# Refining a nanobody against a like-Sm ribonucleoprotein

The binder covers a patch of β-strands and adjoining loops on the core of a like-Sm ribonucleoprotein from Thermoprotei. It is a nanobody, with three variable loops (CDR1 to CDR3) on a conserved framework, and its residues are numbered sequentially rather than by an antibody scheme. All structures and effects on binding are computed, and none has been confirmed by experiment.

Target sequence: MARGQEKGKLNLENPLKYLRAAVDNVVLVRLKDGNEYVGKLVFTDNTMNLILDDCTELSPETGEPVAKYGRIMIRGSYVLFISLDYHKVMK

Starting nanobody: QVQLVESGGGLVQAGGSLRLSCAASGFTSPPYVLAWYRQAPGKEREWVAAIIVVVDKLKYADSVKGRFTISRDNAKNTVYLQMNSLKPEDTAVYYCYVSSSDGYWGQGTQVTVSA

This is the structural model for those sequences.
């Protein structure tokens, strides 16, 4: 097992580097209220404000896909974590 | 043109198994979420299972956990629902759902579980 990196977590030293590299890729975003959104990341900034395209909302209780949006903006202060496909992002 | 075609439904006795397939074609964007829903007569459509593609995570409704398994075959562009230990309350029309640039539904396949 490789030392120093947990499965599915962003590197704490440079989280914004990985997030910027994920622009134009699909990400999962968990908000502090438990809601999750899956969509294409089209914008991020230094305070982790996000714009997602083609977004699917997932129920916090069940994981059920409950809504589809064309584009949403998420304020960075509401973000709990962001999951990305490391292999696609860091190619 | 996007198409989702479900198959594999049928009549089965309680305790039996079925595997549903959903063949996808015409997509220009990769899928974000793959899911199965079902609708029994006189009831609202309810979610059954999903794959969250970016994290390769499987999710299930409580009523089917341990009995149903969702999976996919990327080479065939096909989503599966393996249904084991079937009960009469699983009787419904089962629908495939794919979320990508938009949300797409199949036309459904009937599953009937007799006592």
């Amino acid at each position: 097992m490789a030392r120093g990196q947990e499965k599915g977590k962003l590197n704490l030293e440079n989280p914004l580097k990985y997030l910027r590299a994920a622009v134009d890729n699909v990400v999962l975003v968990r908000l502090k209220d438990g809601n999750e959104y899956v969509g294409k990341l089209v914008f991020t900034d230094n305070t982790m404000n996000l714009i997602l395209d083609d977004c699917t909302e997932l129920s916090p209780e069940t994981g059920e896909p409950v809504a589809k949006y064309g584009r949403i903006m998420i304020r960075g202060s509401y973000v709990l974590f962001i999951s990305l496909d490391y292999h696609k992002v860091m190619k | 043109q996007v198409q989702l075609v479900e198959s594999g439904g049928g009549l089965v006795q309680a305790g039996g198994s079925l595997r549903l397939s959903c063949a996808a074609s015409g997509f220009t964007s990769p899928p974000y979420v793959l899911a199965w829903y079902r609708q029994a007569p006189g009831k609202e459509r309810e979610w059954v299972a999903a794959i969250i593609v970016v994290v390769d995570k499987l999710k299930y409704a409580d009523s089917v956990k341990g009995r149903f398994t969702i999976s996919r075959d990327n080479a065939k562009n096909t989503v599966y629902l393996q249904m084991n230990s079937l009960k009469p309350e699983d009787t419904a029309v089962y629908y495939c759902y794919v979320s990508s640039s938009d949300g797409y539904w199949g036309q459904g396949t009937q599953v009937t579980v007799s006592a």

Each trial makes substitutions in the running best, initially the starting nanobody, and is compared with it.

## Trial 1: A50V/Y97G/S101D

The binder's A50, in CDR2, rests on target P65. In CDR3, Y97 grazes target P65 and K68, and S101 grazes D54 and K68.

In this binder, A50V/Y97G/S101D reduces predicted binding. No reliable pose emerges, and the variant is dropped. An aspartate beside target D54 may be repelled, but its effect cannot be separated from the other two.

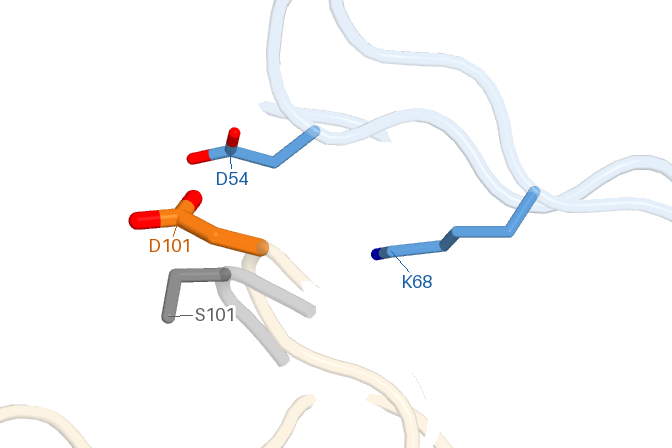
S101D laid onto the earlier pose near target D54 and K68, with the old side chain gray, the new one orange and target residues blue. Only one of the repeated predictions is pictured each time, with dashes for its possible hydrogen bonds; a bond that most other predictions lack is treated as absent in the text.

## Trial 2: V55N/S100T/G103D

In CDR2, V55 lies against target L28. In CDR3, the backbone of S100 hydrogen-bonds to target K68, which G103 only brushes.

The predicted effect on binding is strongly favorable, and this variant becomes the running best. N55 sits against target S83, T100 keeps the backbone bond, and D103 forms a salt bridge with K68. The binder's Y32 also gains a hydrogen bond to the backbone of target D54. The new charge pair is a plausible contributor, though no substitution is isolated.

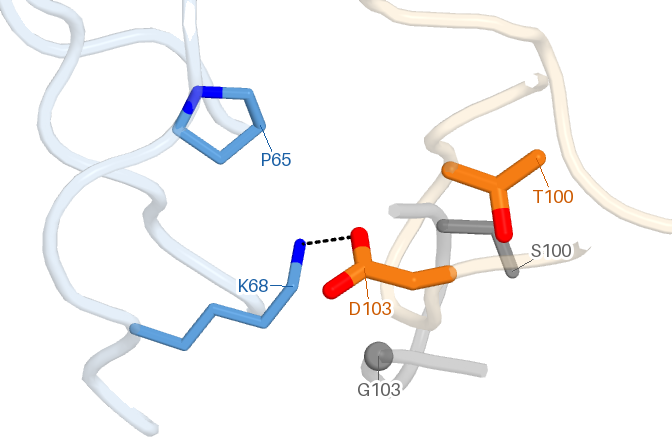
S100T and G103D near target P65 and K68.

## Trial 3: P31I/T100N/S101P

P31, in CDR1, has no steady target contact. T100 makes the backbone bond to target K68, and S101 lies against target D54.

With these substitutions, predicted binding goes up, and all three are carried forward. Neither I31 nor N100 contacts the target steadily. P101 packs against D54 and takes over the backbone bond to K68. Proline restricts backbone rotation, so it may hold CDR3 in a suitable shape.

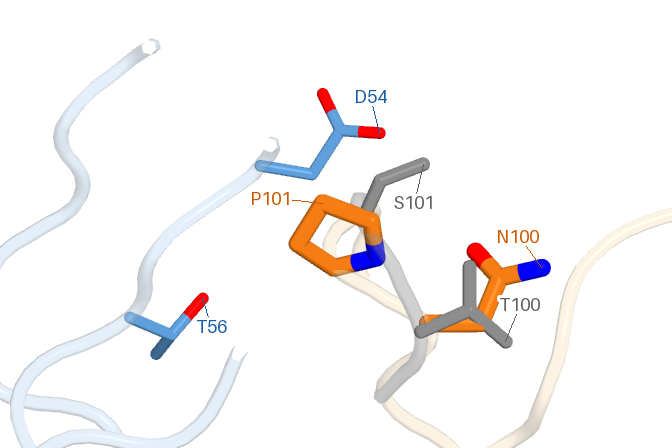
S101P and T100N near target D54 and T56.

## Trial 4: Y32Q/N55V/Y97S

Y32, in CDR1, spreads over target V26, V38, G39 and T56 and bonds to the D54 backbone. N55 hydrogen-bonds to target S83, and Y97 rests on P65.

Per the model, Y32Q/N55V/Y97S probably impairs recognition of the target severely, and it is discarded. There is no dependable pose. Removing two aromatic rings and a hydrogen-bonding amide together likely strips away too much of the interface.

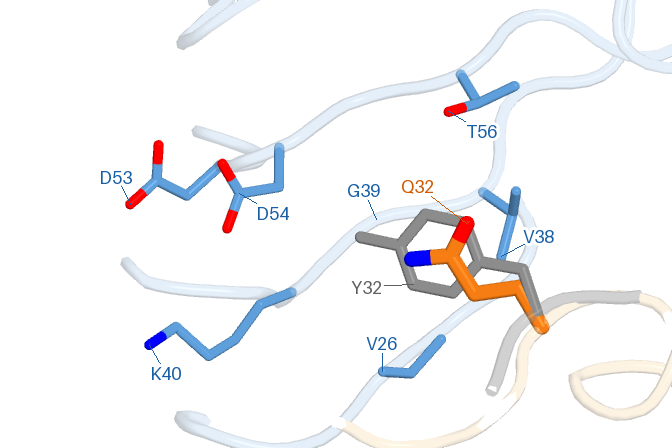
Y32Q laid onto the earlier pose near target V26, V38, G39, D54 and T56.

## Trial 5: S99L

S99, in CDR3, now makes only glancing contact with target P65.

S99L is predicted to improve binding and joins the running best. Leucine packs against target T56, and framework W47 gains a hydrogen bond to the backbone of target T62, although I52 loses its packing. The gain belongs to this single substitution, probably because the larger nonpolar side chain fills space that serine leaves open.

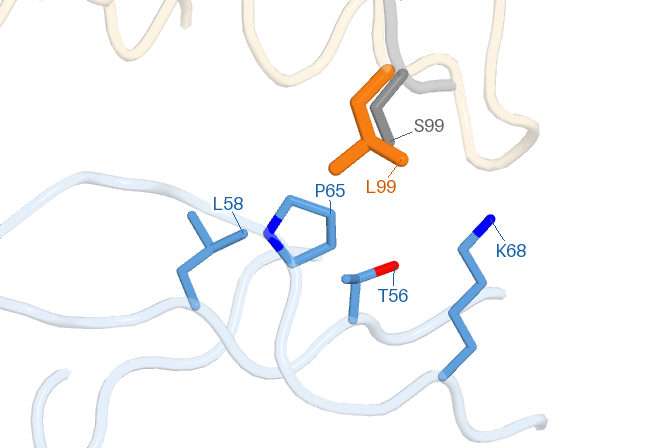
S99L near target T56, L58, P65 and K68.

## Trial 6: D56S/K57E/L99D

The binder's D56 and K57, in CDR2, have no steady target contacts, while L99 lies against target T56.

In this binder, D56S/K57E/L99D sharply reduces predicted binding and is rejected. The model cannot place the variant with confidence. Burying a carboxylate in place of leucine would be costly, although the altered CDR2 charges may also matter.

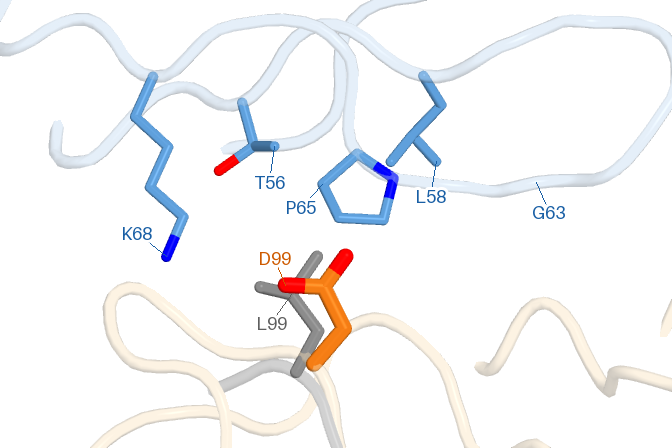
L99D laid onto the earlier pose near target T56, L58, P65 and K68.

## Trial 7: L34A/K57R/L58T

None of the three binder residues, L34 in CDR1 or K57 and L58 in CDR2, touches the target consistently.

The predicted effect on binding is essentially null, so the running best stands. A34 and T58 make no steady contact. R57 forms a salt bridge with target E36 but also approaches the positive R30, so attraction and repulsion may cancel.

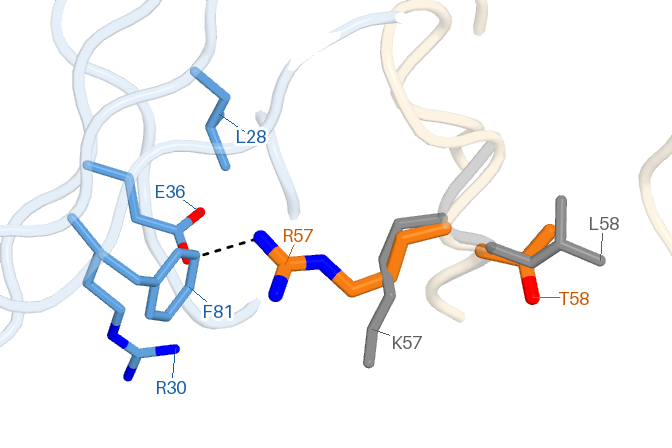
K57R and L58T near target L28, R30, E36 and F81.

## Trial 8: Y97V/L99I

In CDR3, Y97 rests on target P65 and L99 on target T56.

With this pair, predicted binding goes down, and neither is kept. V97 loses steady contact, while I99 packs on P65 instead of T56. Valine is probably too short to replace a ring lying against proline, and the β-branched isoleucine may also fit differently from leucine.

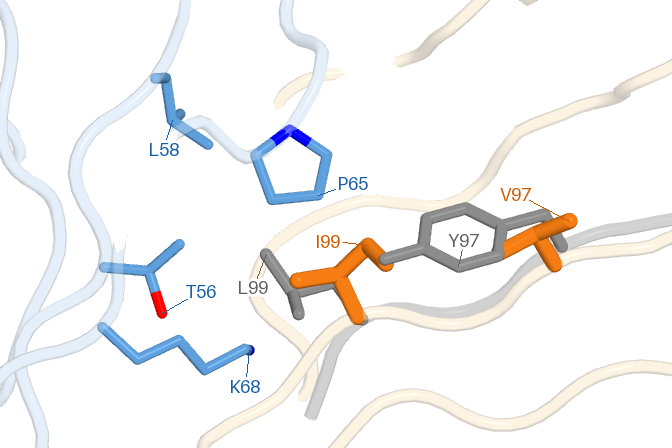
Y97V and L99I near target T56, L58, P65 and K68.

## Trial 9: N55I

N55, in CDR2, both packs against and hydrogen-bonds to target S83.

Per the model, N55I probably impairs recognition severely, and asparagine stays. No convincing pose remains. Isoleucine's side chain cannot hydrogen-bond, which suggests that the polar contact matters here. It is not essential in every setting, since the starting nanobody docks with valine against target L28.

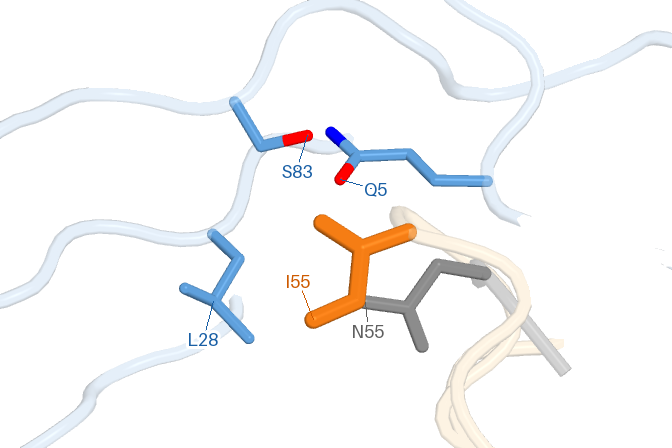
N55I near target L28 and S83.

## Trial 10: P101K/D103R

P101 lies against target D54 and bonds through its backbone to K68, the salt-bridge partner of D103.

P101K/D103R is predicted to impair binding greatly and is set aside. Its pose is unreliable. Two new positive charges near target K68 would likely turn attraction into repulsion, and CDR3 also loses the stiffness of proline.

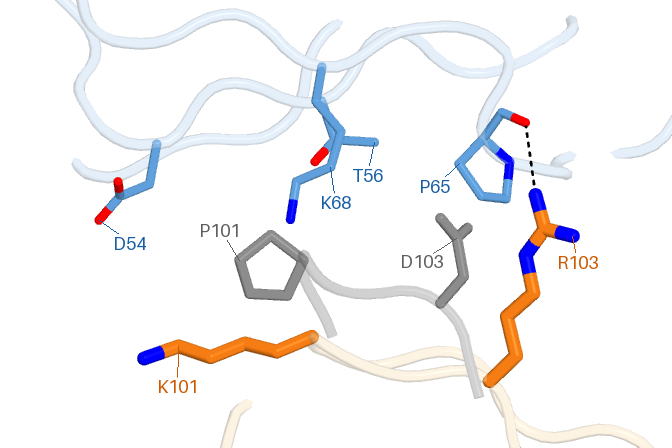
P101K and D103R near target D54, T56, P65 and K68.

## Trial 11: K57R/N100T

Neither K57 in CDR2 nor N100 in CDR3 has a steady partner on the target.

In this binder, K57R/N100T boosts predicted binding, and both enter the running best. R57 lies near the like-charged target R30, this time without a salt bridge to E36. T100 grazes target T56, and L99 moves its packing from T56 to P65. These contacts do not readily explain the gain.

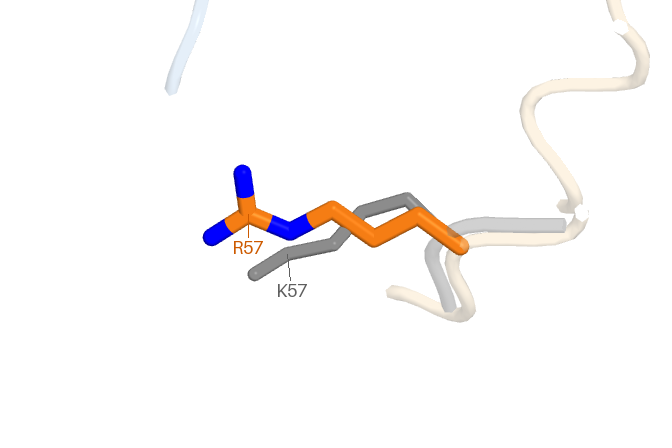
K57R, with no target residue close enough to be drawn.

## Trial 12: K59E

K59, in CDR2, hydrogen-bonds to the backbone of target P60 and packs against T62.

The predicted effect on binding is strongly unfavorable, so lysine is retained. The pose shifts, and E59 has no steady contact. Glutamate cannot donate a hydrogen bond to a backbone carbonyl, and it may be repelled by a target loop that carries E61 and E64.

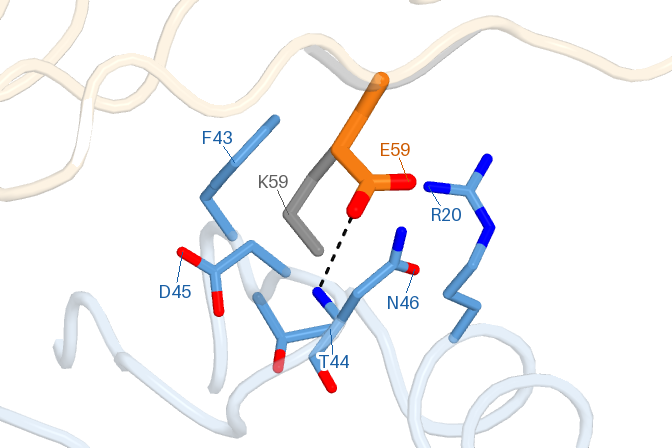
K59E, with the old binder laid onto the new pose, near target R20, F43, T44, D45 and N46.

## Trial 13: P30V/Y97R/P101G

The binder's P30, in CDR1, rests on target V26. Y97 covers P65, and P101 contacts D54 and K68.

With these substitutions, predicted binding goes down steeply, and none is kept. V30 and R97 retain the old partners. G101 keeps the backbone bond to K68 but no longer packs on D54, and binder V54 loses target L84. Since most contacts survive, replacing two prolines may cost mainly loop rigidity.

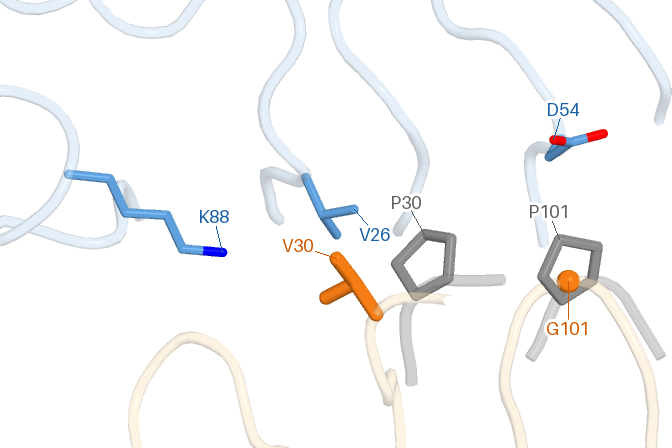
P30V and P101G near target V26, D54 and K88.

## Trial 14: Y32P/I52V/D103P

Y32 covers the patch around target V26 and V38, I52 in CDR2 brushes target L28 and G63, and D103 pairs with K68.

Per the model, Y32P/I52V/D103P probably impairs recognition severely, and it is discarded. No trustworthy pose is found. The variant gives up both the ring and the salt bridge, and the new prolines may distort their loops.

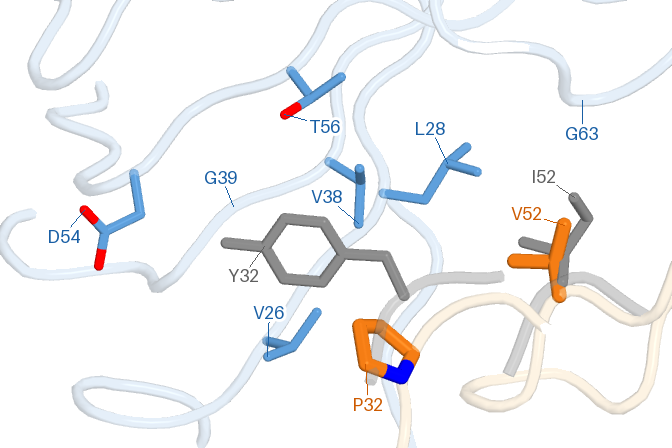
Y32P and I52V laid onto the earlier pose near target V26, L28, V38, D54 and G63.

## Trial 15: Y32V/A50S/D103E

Y32 and D103 make the same contacts as before, while A50 just reaches target T62.

Y32V/A50S/D103E is predicted to impair binding greatly, leaving the running best unchanged. S50 gains a hydrogen bond to the T62 backbone, but V32 touches only V38, and E103 merely grazes P65. Glutamate keeps the charge yet loses the salt bridge, suggesting that side-chain length matters too.

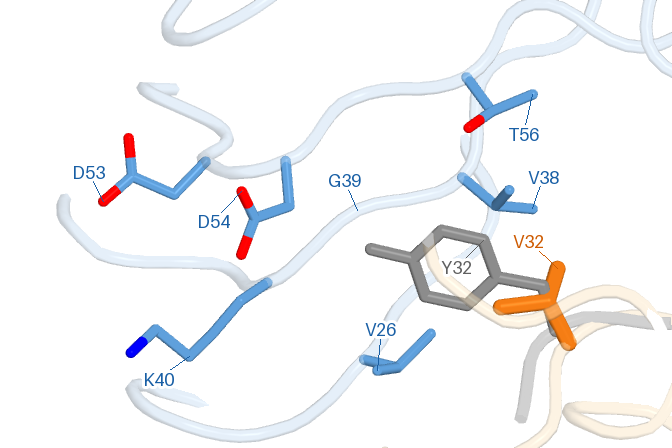
Y32V near target V26, V38, G39, D54 and T56.

## Trial 16: V54I/P101N/D103A

The binder's V54, in CDR2, packs against target L84 and D85. P101 and D103 both engage target K68.

In this binder, V54I/P101N/D103A sharply reduces predicted binding and is rejected. The pose is again uncertain. Losing the proline and the salt bridge could account for this, so the effect of isoleucine remains unknown.

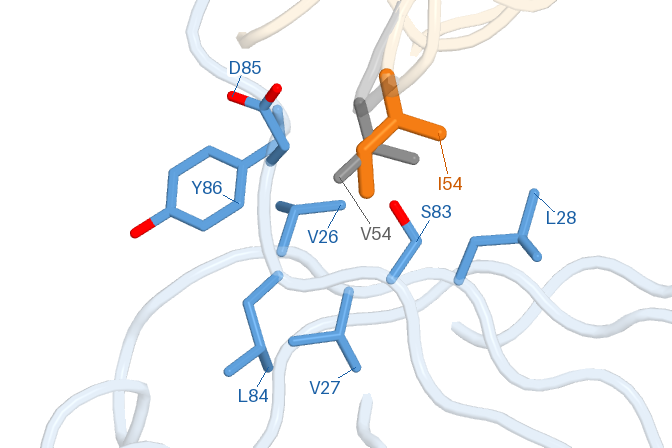
V54I near target V26, L28, S83, L84 and D85.

## What the target asks of a binder

The best design overall comes from trial 11 and carries P31I/V55N/K57R/S99L/S100T/S101P/G103D. It has a confidently modelled interface and is predicted to bind far better than the starting nanobody.

Final nanobody: QVQLVESGGGLVQAGGSLRLSCAASGFTSPIYVLAWYRQAPGKEREWVAAIIVVNDRLKYADSVKGRFTISRDNAKNTVYLQMNSLKPEDTAVYYCYVLTPDDYWGQGTQVTVSA

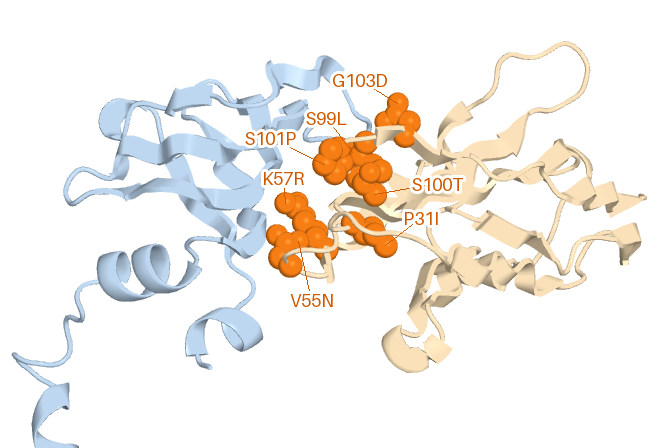
The final complex, with the target pale blue, the binder pale orange and side chains that differ from the start as orange spheres.

Single substitutions give the clearest evidence. The predictions favor leucine over serine at binder position 99, beside target T56 and P65. They also favor hydrogen-bond donors in CDR2: asparagine at 55 for target S83, and lysine at 59 for the backbone of target P60.

Combined substitutions suggest further preferences: tyrosine at 32 over target V26, V38, G39 and T56, tyrosine at 97 against P65, proline at 101 beside D54, and aspartate at 103 paired with K68. Framework Y37 and W47 contact the target loop at T62 and E64, but were never varied.

The predictions argue against isoleucine at 55 and glutamate at 59. Less directly, they discourage removing either tyrosine ring, putting an acid at 99, replacing proline at 101, and neutralizing, reversing or lengthening the acidic side chain that meets target K68.